# Fitting a nanobody to the end of a glutaredoxin helix

An alanine near the end of a helix sat at the centre of this site, where the starting nanobody both covered its methyl group and hydrogen-bonded to its backbone. The target was a glutaredoxin domain-containing protein from Verrucomicrobiota. Nothing was measured experimentally; all structures and binding effects are computational predictions.

Target sequence: MHRNTPTLYIQSGSHACREAMAFFAQHGVSLDVRKVDDSPQNLQRLLEVTEQTETPTFVYKDCIITDFTIEEFLDEIQTYPDILRDLGLSLEALED

Starting nanobody: QVQLVESGGGLVQPGGSLRLSCAASGITFSLSSSGWYRQAPGKQRELVARSTASGRADYADSVKGRFTISRDNDKSTVYLQMNSLKPEDTAVYYCNINYFDERRDQLYDSWGQGTQVTVSS

Here is the predicted structure of the unmutated complex.
């Protein structure tokens, strides 16, 4: 188990969370998925790390992307080229 | 439950070929992404080849031009065709599948048990 796996905070019944999980799975991005609606510890951690509680929220190294659609995620993650590389994502792959 | 069955490994001479297979069950395979990783003794597991759900492939530099990843959605199987094998390709090869199951609201990151590939004269 490597500690450099991205964390995705989600809640049940959220369309945006389901779309995010499907996207990451289809593009081969392994995640540590944490549900906040059934774990006070996950909700508290989300608040401590990101200072907010919206979902989906992606956390990896110094990159925090909150309350996103996949389009918004892609726009923001482009400003983190090292993280894109770590995830195995490229602009060409994302145009699929 | 996601189940993976790997096959196709073995002993082969340098320059030879092998085809690895990884059959997946319990998922909608066409919505999954797949990869092949390998681990030699004393080394870290490394990516060899990866395929997105749509079939877009990426390769480690060390295997480009020699290895090909492919998918057969009808058989729920991902393959690794390995040509021009070298002793440095000797490793245990692992299949990896990522899949989000909307009905169960569950993300799967599943690994096979590994298959040994040995390239030796």
């Amino acid at each position: 188990m490597h500690r450099n796996t991205p964390t995705l905070y989600i809640q049940s019944g959220s369309h945006a969370c389901r779309e995010a999980m499907a996207f990451f799975a289809q593009h081969g991005v392994s995640l540590d998925v944490r549900k906040v609606d059934d774990s006070p510890q996950n909700l508290q951690r989300l608040l401590e790390v990101t200072e907010q509680t919206e979902t989906p929220t992606f956390v990896y190294k110094d990159c925090i992307i909150t309350d996103f659609t996949i389009e918004e995620f892609l726009d923001e993650i482009q400003t983190y080229p090292d993280i894109l590389r770590d995830l195995g994502l490229s602009l060409e792959a994302l145009e699929d | 439950q996601v189940q993976l069955v790997e096959s196709g490994g073995g002993l082969v001479q340098p320059g030879g070929s092998l085809r690895l297979s990884c059959a997946a069950s319990g998922i909608t395979f066409s919505l999954s992404s797949s990869g092949w990783y390998r681990q030699a003794p004393g080394k870290q597991r490394e990516l060899v080849a990866r395929s997105t759900a749509s079939g877009r492939a990426d390769y480690a530099d060390s295997v480009k031009g020699r290895f090909t990843i492919s998918r057969d959605n009808d058989k729920s199987t991902v393959y690794l065709q390995m040509n021009s094998l070298k002793p440095e390709d000797t490793a245990v090869y692992y299949c990896n599948i990522n899949y989000f199951d909307e009905r169960r609201d569950q993300l799967y990151d599943s690994w096979g048990q590994g298959t040994q590939v040995t390239v030796s004269s």

Numbering runs sequentially along each chain, without an antibody scheme. The central alanine was target Ala25. The nanobody's CDR1 met the end of its helix, CDR2 reached toward the target's C-terminus, and CDR3 spanned target residues from Arg18 to Leu31.

## 1. A53Q

A53Q was flagged for a predicted loss of affinity and was dropped. Ala53 in CDR2 had rested against target Gln26, their backbones hydrogen-bonded. The mutant could not be placed reliably, perhaps because so close an approach left little room for glutamine.

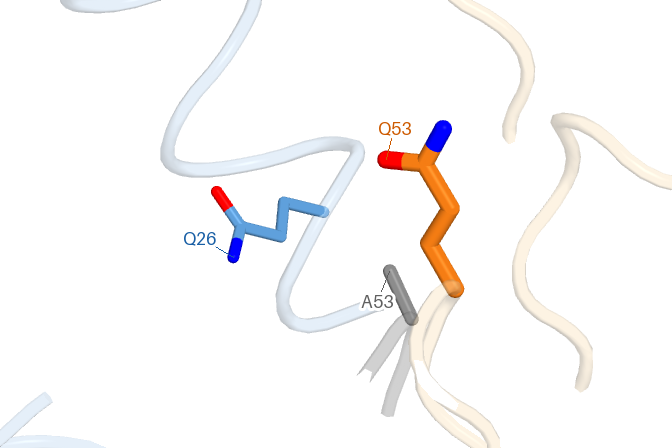
A53Q beside target Gln26, with the old side chain gray, the new one orange and the target blue. Only one of the repeated predictions is pictured each time, with dashes for its possible hydrogen bonds; the text goes by what most predictions agree on, which may be fewer bonds.

## 2. N98W

The computed verdict on N98W was stabilizing for binding, and it was carried forward. Asn98 in CDR3 had contacted only target Ala25. Tryptophan also covered the target loop from Gly28 to Leu31 and hydrogen-bonded to the backbone of Phe24 and Val29. An indole offers a broad face and an NH donor, which probably suited this exposed backbone. Elsewhere, new hydrogen bonds joined binder Ser33, Arg104 and Asp105 to target Ala25, Lys35 and Gly13, respectively, while Ser33 lost its packing against target Gln26.

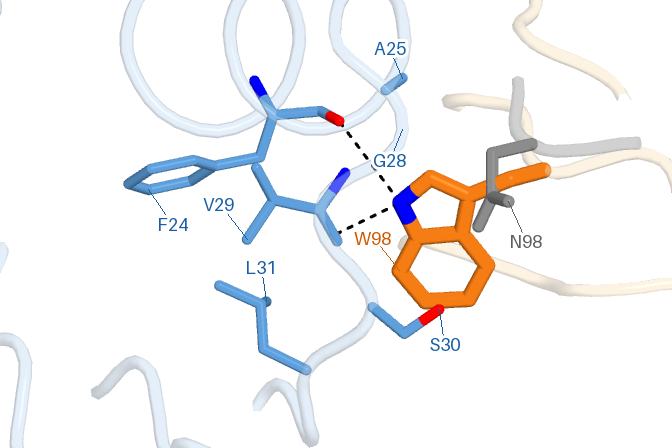
N98W with target Phe24, Ala25 and Gly28 through Leu31.

## 3. L107W

Predicted binding strength for L107W was lower than for the best design so far, so leucine stayed. Leu107 in CDR3 had occupied a hydrophobic patch formed by target Met21, Ala25, Leu31 and Val33. Tryptophan lay along the helix instead, against Arg18, Met21, Ala22 and Ala25, and the nanobody sat differently. The ring was probably too bulky for the original arrangement.

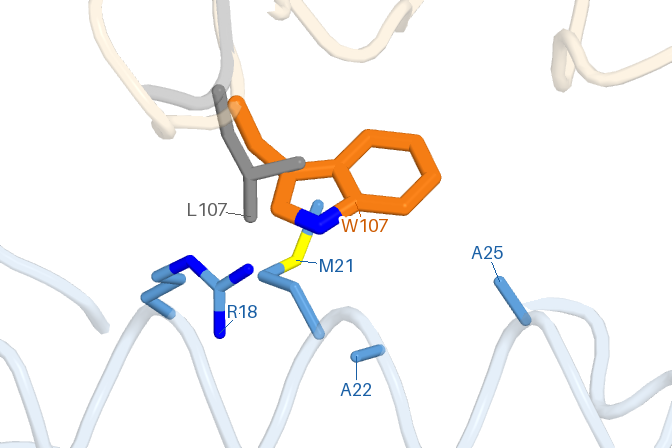
L107W with target Arg18, Met21, Ala22 and Ala25, the old binder superimposed on the new pose.

## 4. R50K

R50K was predicted to roughly preserve the affinity of the best design so far, and was not kept. Arg50 in CDR2 had only grazed target Gly28, Leu87 and Gly88, and lysine brushed Gly88 alone. Exchanging positive side chains at such a marginal contact apparently mattered little.

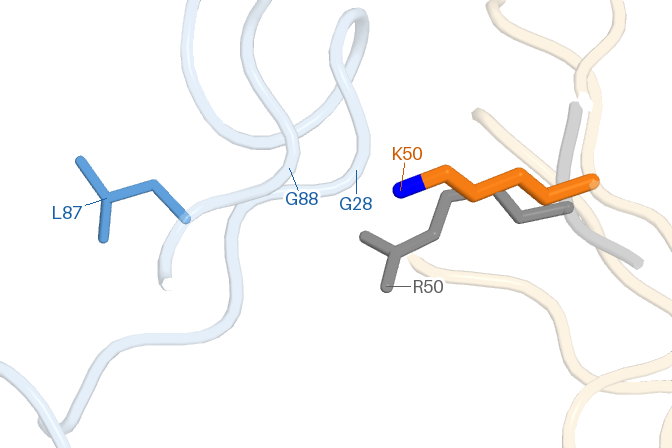
R50K near target Gly28, Leu87 and Gly88.

## 5. Y99F

In the Y99F mutant, modelled recognition of the target was far poorer than in the best design so far. Tyr99 in CDR3 had scarcely reached target Ala25, yet removing its hydroxyl left no dependable binding mode. The interface contacts did not explain this, though the hydroxyl may have supported the loop's shape.

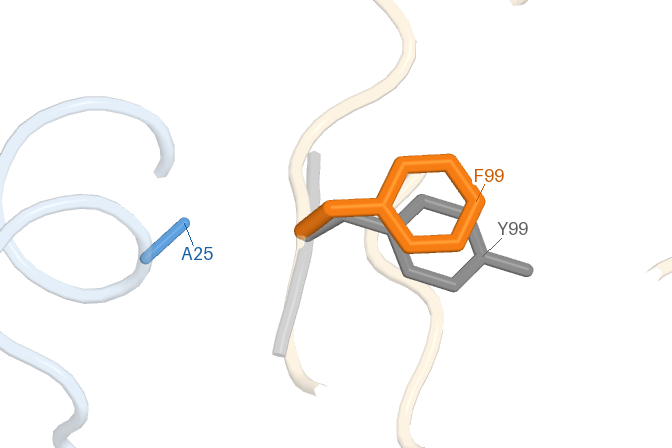
Y99F near target Ala25.

## 6. S33I

S33I drew a flag for a large predicted affinity loss. Ser33 in CDR1 had paired its backbone with that of target Ala25, while its hydroxyl bonded to the backbone of Ala25 and Gly28. The mutant had no convincing placement. Isoleucine cannot make those side-chain bonds, and its branch probably crowded the helix end.

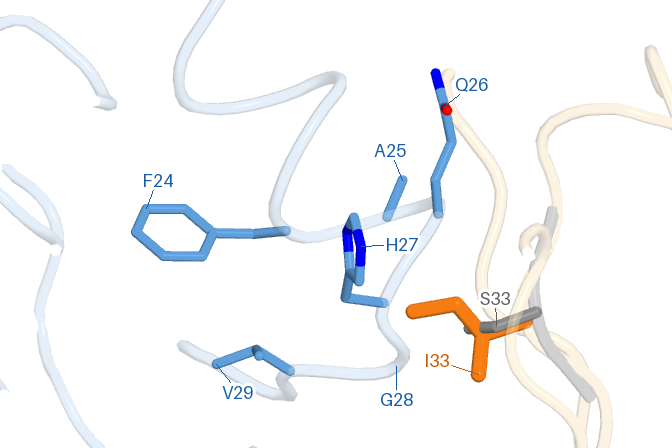
S33I overlaid on the earlier design's pose, with target Phe24 through Val29.

## 7. D105N

D105N was computed to be strongly destabilizing for binding. Asp105 in CDR3 had formed a salt bridge with target Arg18 and a hydrogen bond to the backbone of target Gly13. With asparagine, the complex became uncertain. The amide is nearly the same size, so the lost negative charge was the likely cause.

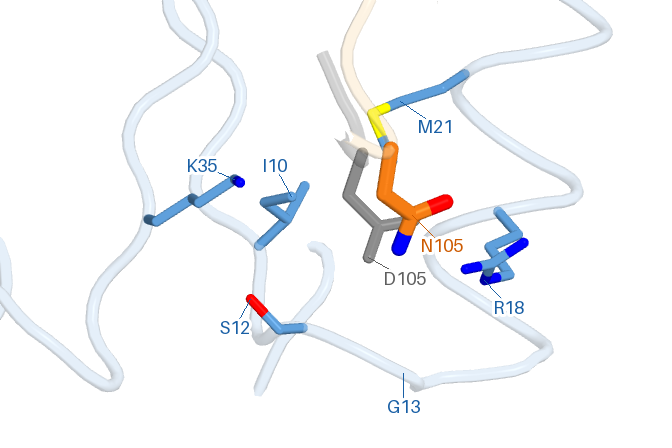
D105N overlaid on the earlier design's pose, with target Ser12, Gly13, Arg18 and Lys35.

## 8. L107R

Expected binding strength for L107R fell far below that of the best design so far. Leucine had covered target Met21, Ala25, Leu31 and Val33, whereas the arginine mutant found no reliable orientation. That nonpolar patch presumably offered little compensation for stripping water from a charge.

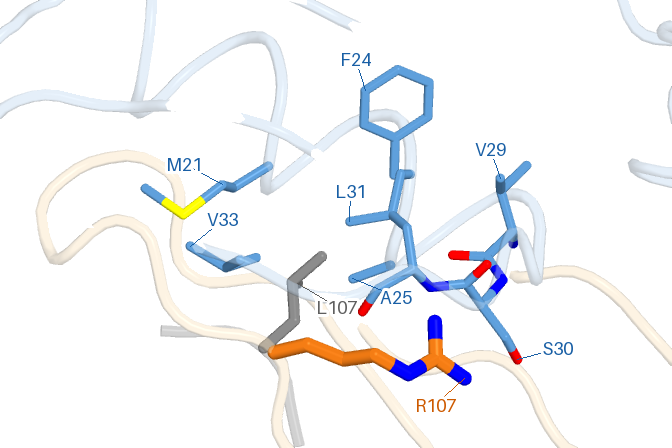
L107R overlaid on the earlier design's pose, with target Met21, Ala25, Leu31 and Val33.

## 9. D105E

Compared with the best design so far, D105E was predicted to enhance affinity, and it was retained alongside N98W. Glutamate kept aspartate's salt bridge to target Arg18 and its bond to the Gly13 backbone, and added packing against Ser12. The extra methylene seemed to improve the reach to this target loop without sacrificing charge.

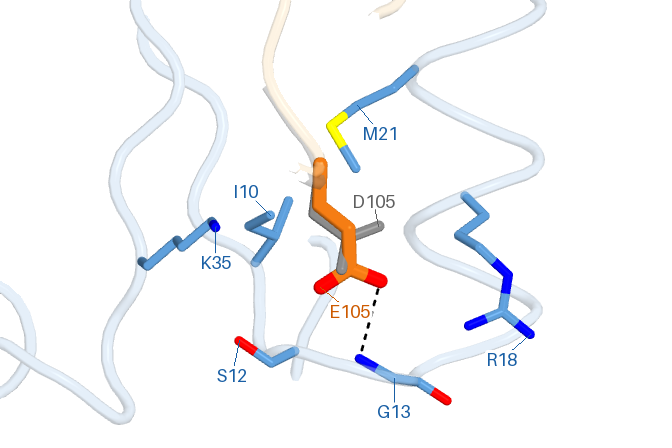
D105E with target Ser12, Gly13, Arg18 and Lys35.

## 10. R56V

With R56V, predicted recognition was about equal to that of the best design so far, and arginine stayed. Arg56 in CDR2 had skimmed target Glu92, Ala93 and Asp96, while valine settled against Ala93. A small nonpolar contact may have offset a weak attraction to the acidic tail.

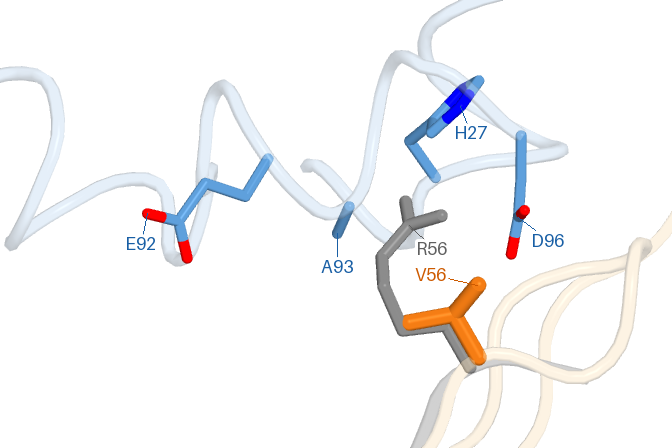
R56V with target His27, Glu92, Ala93 and Asp96.

## 11. L107K

The flag on L107K was a steep drop in predicted affinity. Leucine's fit against target Met21, Ala25, Leu31 and Val33 gave way to a poorly defined complex. As with arginine, a long aliphatic stem apparently could not make up for a charged tip.

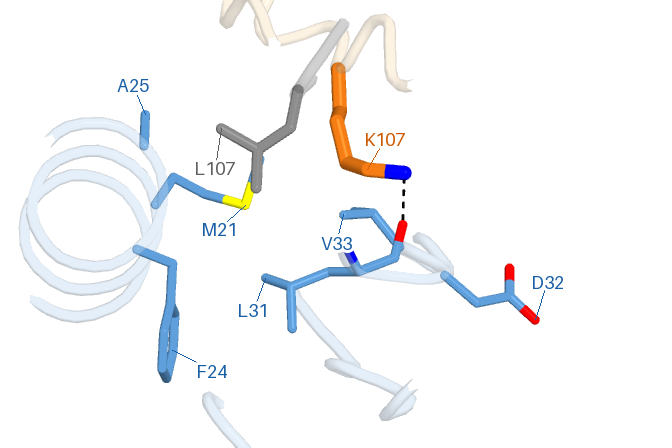
L107K with target Met21, Phe24, Ala25 and Leu31 through Val33.

## 12. S33D

For S33D, the computed verdict was severely destabilizing for binding. Serine had bonded to the backbone of target Ala25 and Gly28, but no trustworthy arrangement emerged with aspartate. A helix's C-terminal end exposes carbonyl oxygens, which would likely welcome a hydroxyl donor and repel a carboxylate.

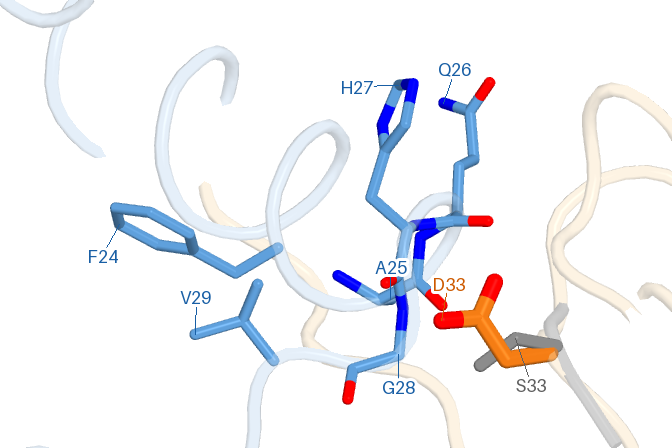
S33D overlaid on the earlier design's pose, with target Phe24 through Val29.

## 13. Q106Y

Modelled binding for Q106Y was much weaker than for the best design so far. Gln106 in CDR3 had leaned on Val33 in a target strand, and the tyrosine mutant could not be positioned with confidence. A rigid ring may have fitted badly where flexible glutamine could adapt.

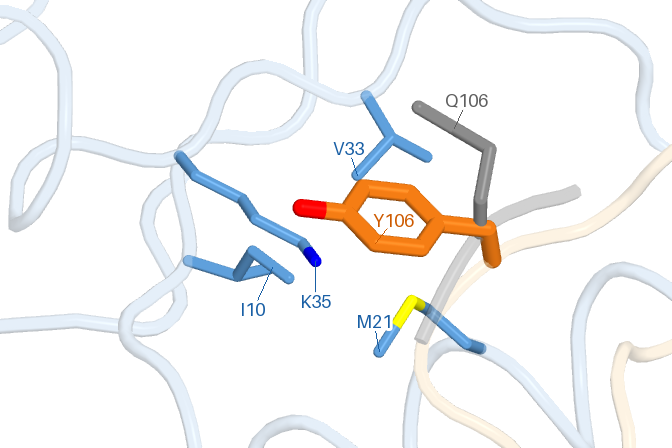
Q106Y overlaid on the earlier design's pose, with target Ile10, Met21, Val33 and Lys35.

## 14. Q106F

Q106F was predicted to reduce affinity sharply relative to the best design so far. Again, no well-defined interface replaced glutamine's contact with target Val33. Since phenylalanine lacks tyrosine's hydroxyl, the shared problem was more likely the ring or the missing amide.

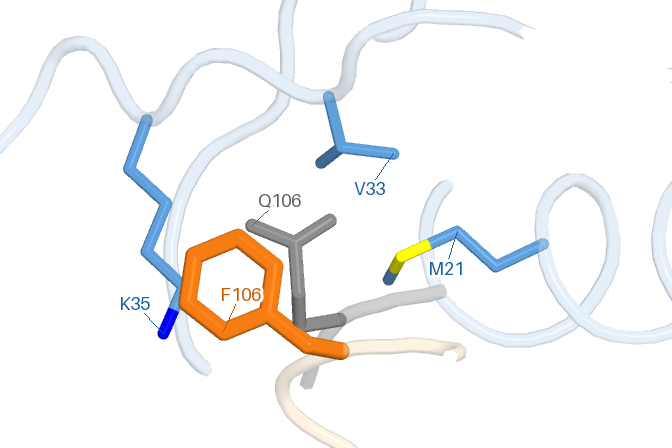
Q106F overlaid on the earlier design's pose, with target Met21, Val33 and Lys35.

## 15. L107M

In the L107M mutant, predicted recognition improved over the best design so far, and the substitution was adopted. Methionine kept leucine's contacts with target Met21, Ala25 and Val33, and exchanged Leu31 for Phe24. Binder Trp98 renewed its packing against target Leu31, and the backbone of binder Ser30 gained a hydrogen bond to target Gln26. A flexible, unbranched and uncharged side chain probably followed the patch more closely.

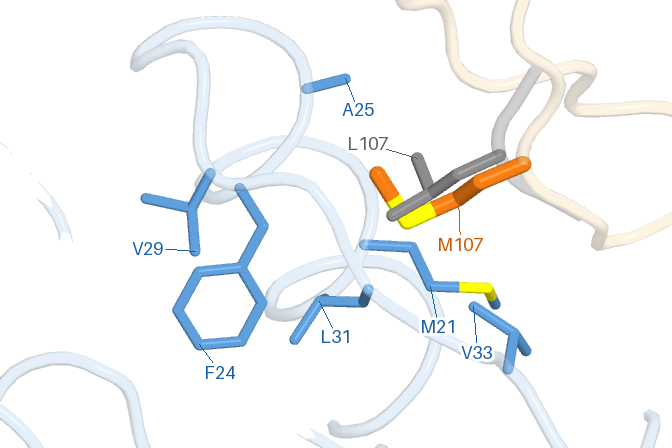
L107M with target Met21, Phe24, Ala25, Leu31 and Val33.

## 16. S33L

S33L was flagged for a large loss of computed affinity. Leucine removed the hydroxyl that had bonded to the backbone of target Ala25 and Gly28, and the nanobody's placement became unreliable. Together with isoleucine and aspartate, this suggested a need for a small hydrogen-bond donor.

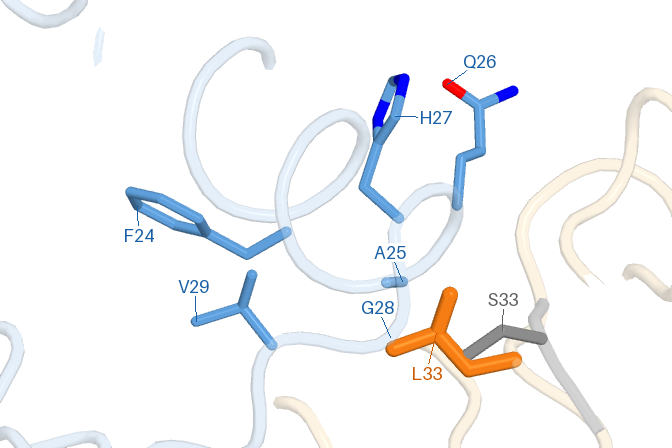
S33L overlaid on the earlier design's pose, with target Phe24 through Val29.

## 17. R56V

R56V, now in a design carrying Met107, was computed to destabilize binding and was set aside. Here Arg56 had lain against target Ala93, and valine made no lasting target contact, although binder Met107 picked up target Leu31. The substitution had been about neutral earlier, so its cost may have depended on how well arginine was already seated.

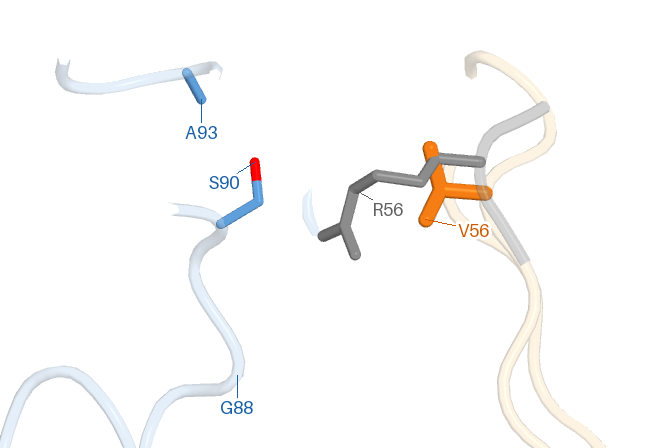
R56V with target Gly88, Ser90 and Ala93.

## The final design

The best design overall carried N98W, D105E and L107M, all in CDR3. It was predicted to bind far better than the starting nanobody, with a confidently modelled interface.

Final nanobody: QVQLVESGGGLVQPGGSLRLSCAASGITFSLSSSGWYRQAPGKQRELVARSTASGRADYADSVKGRFTISRDNDKSTVYLQMNSLKPEDTAVYYCNIWYFDERREQMYDSWGQGTQVTVSS

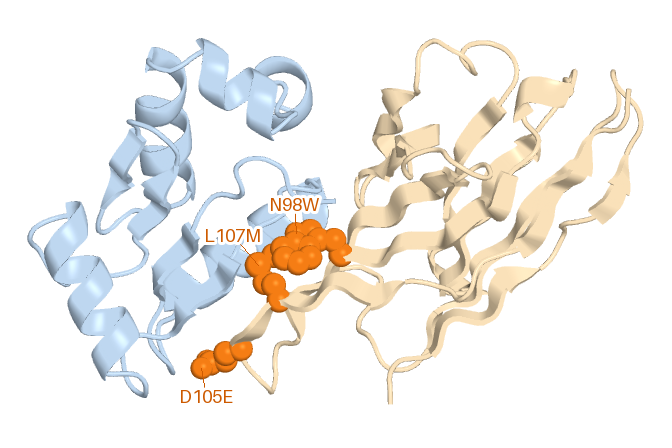
The whole final complex, with the target pale blue, the binder pale orange and the side chains that differ from the start as orange spheres.

## What this target wants from a binder

The predictions favored a close fit around target Ala25. On the binder, that meant a small hydroxyl at Ser33 for the exposed target backbone, a compact Ala53 beside target Gln26, and a broad aromatic donor at Trp98 over the following loop. Position 107 did best with flexible, nonpolar methionine against target Met21, Phe24, Ala25 and Val33. Binder Phe100 also covered the helix, but was never varied.

At binder position 105 the predictions favored an acid, preferably glutamate. In the final model Glu105 held target Ser12 and Gly13, while binder Glu102 supplied the salt bridge to target Arg18.

They disfavored larger aliphatic or acidic side chains at binder position 33, glutamine at 53, a neutral amide at 105, aromatic rings at 106, and positive charge or tryptophan at 107. They also favored keeping Tyr99 and, in the final setting, Arg56, however modest their contacts looked.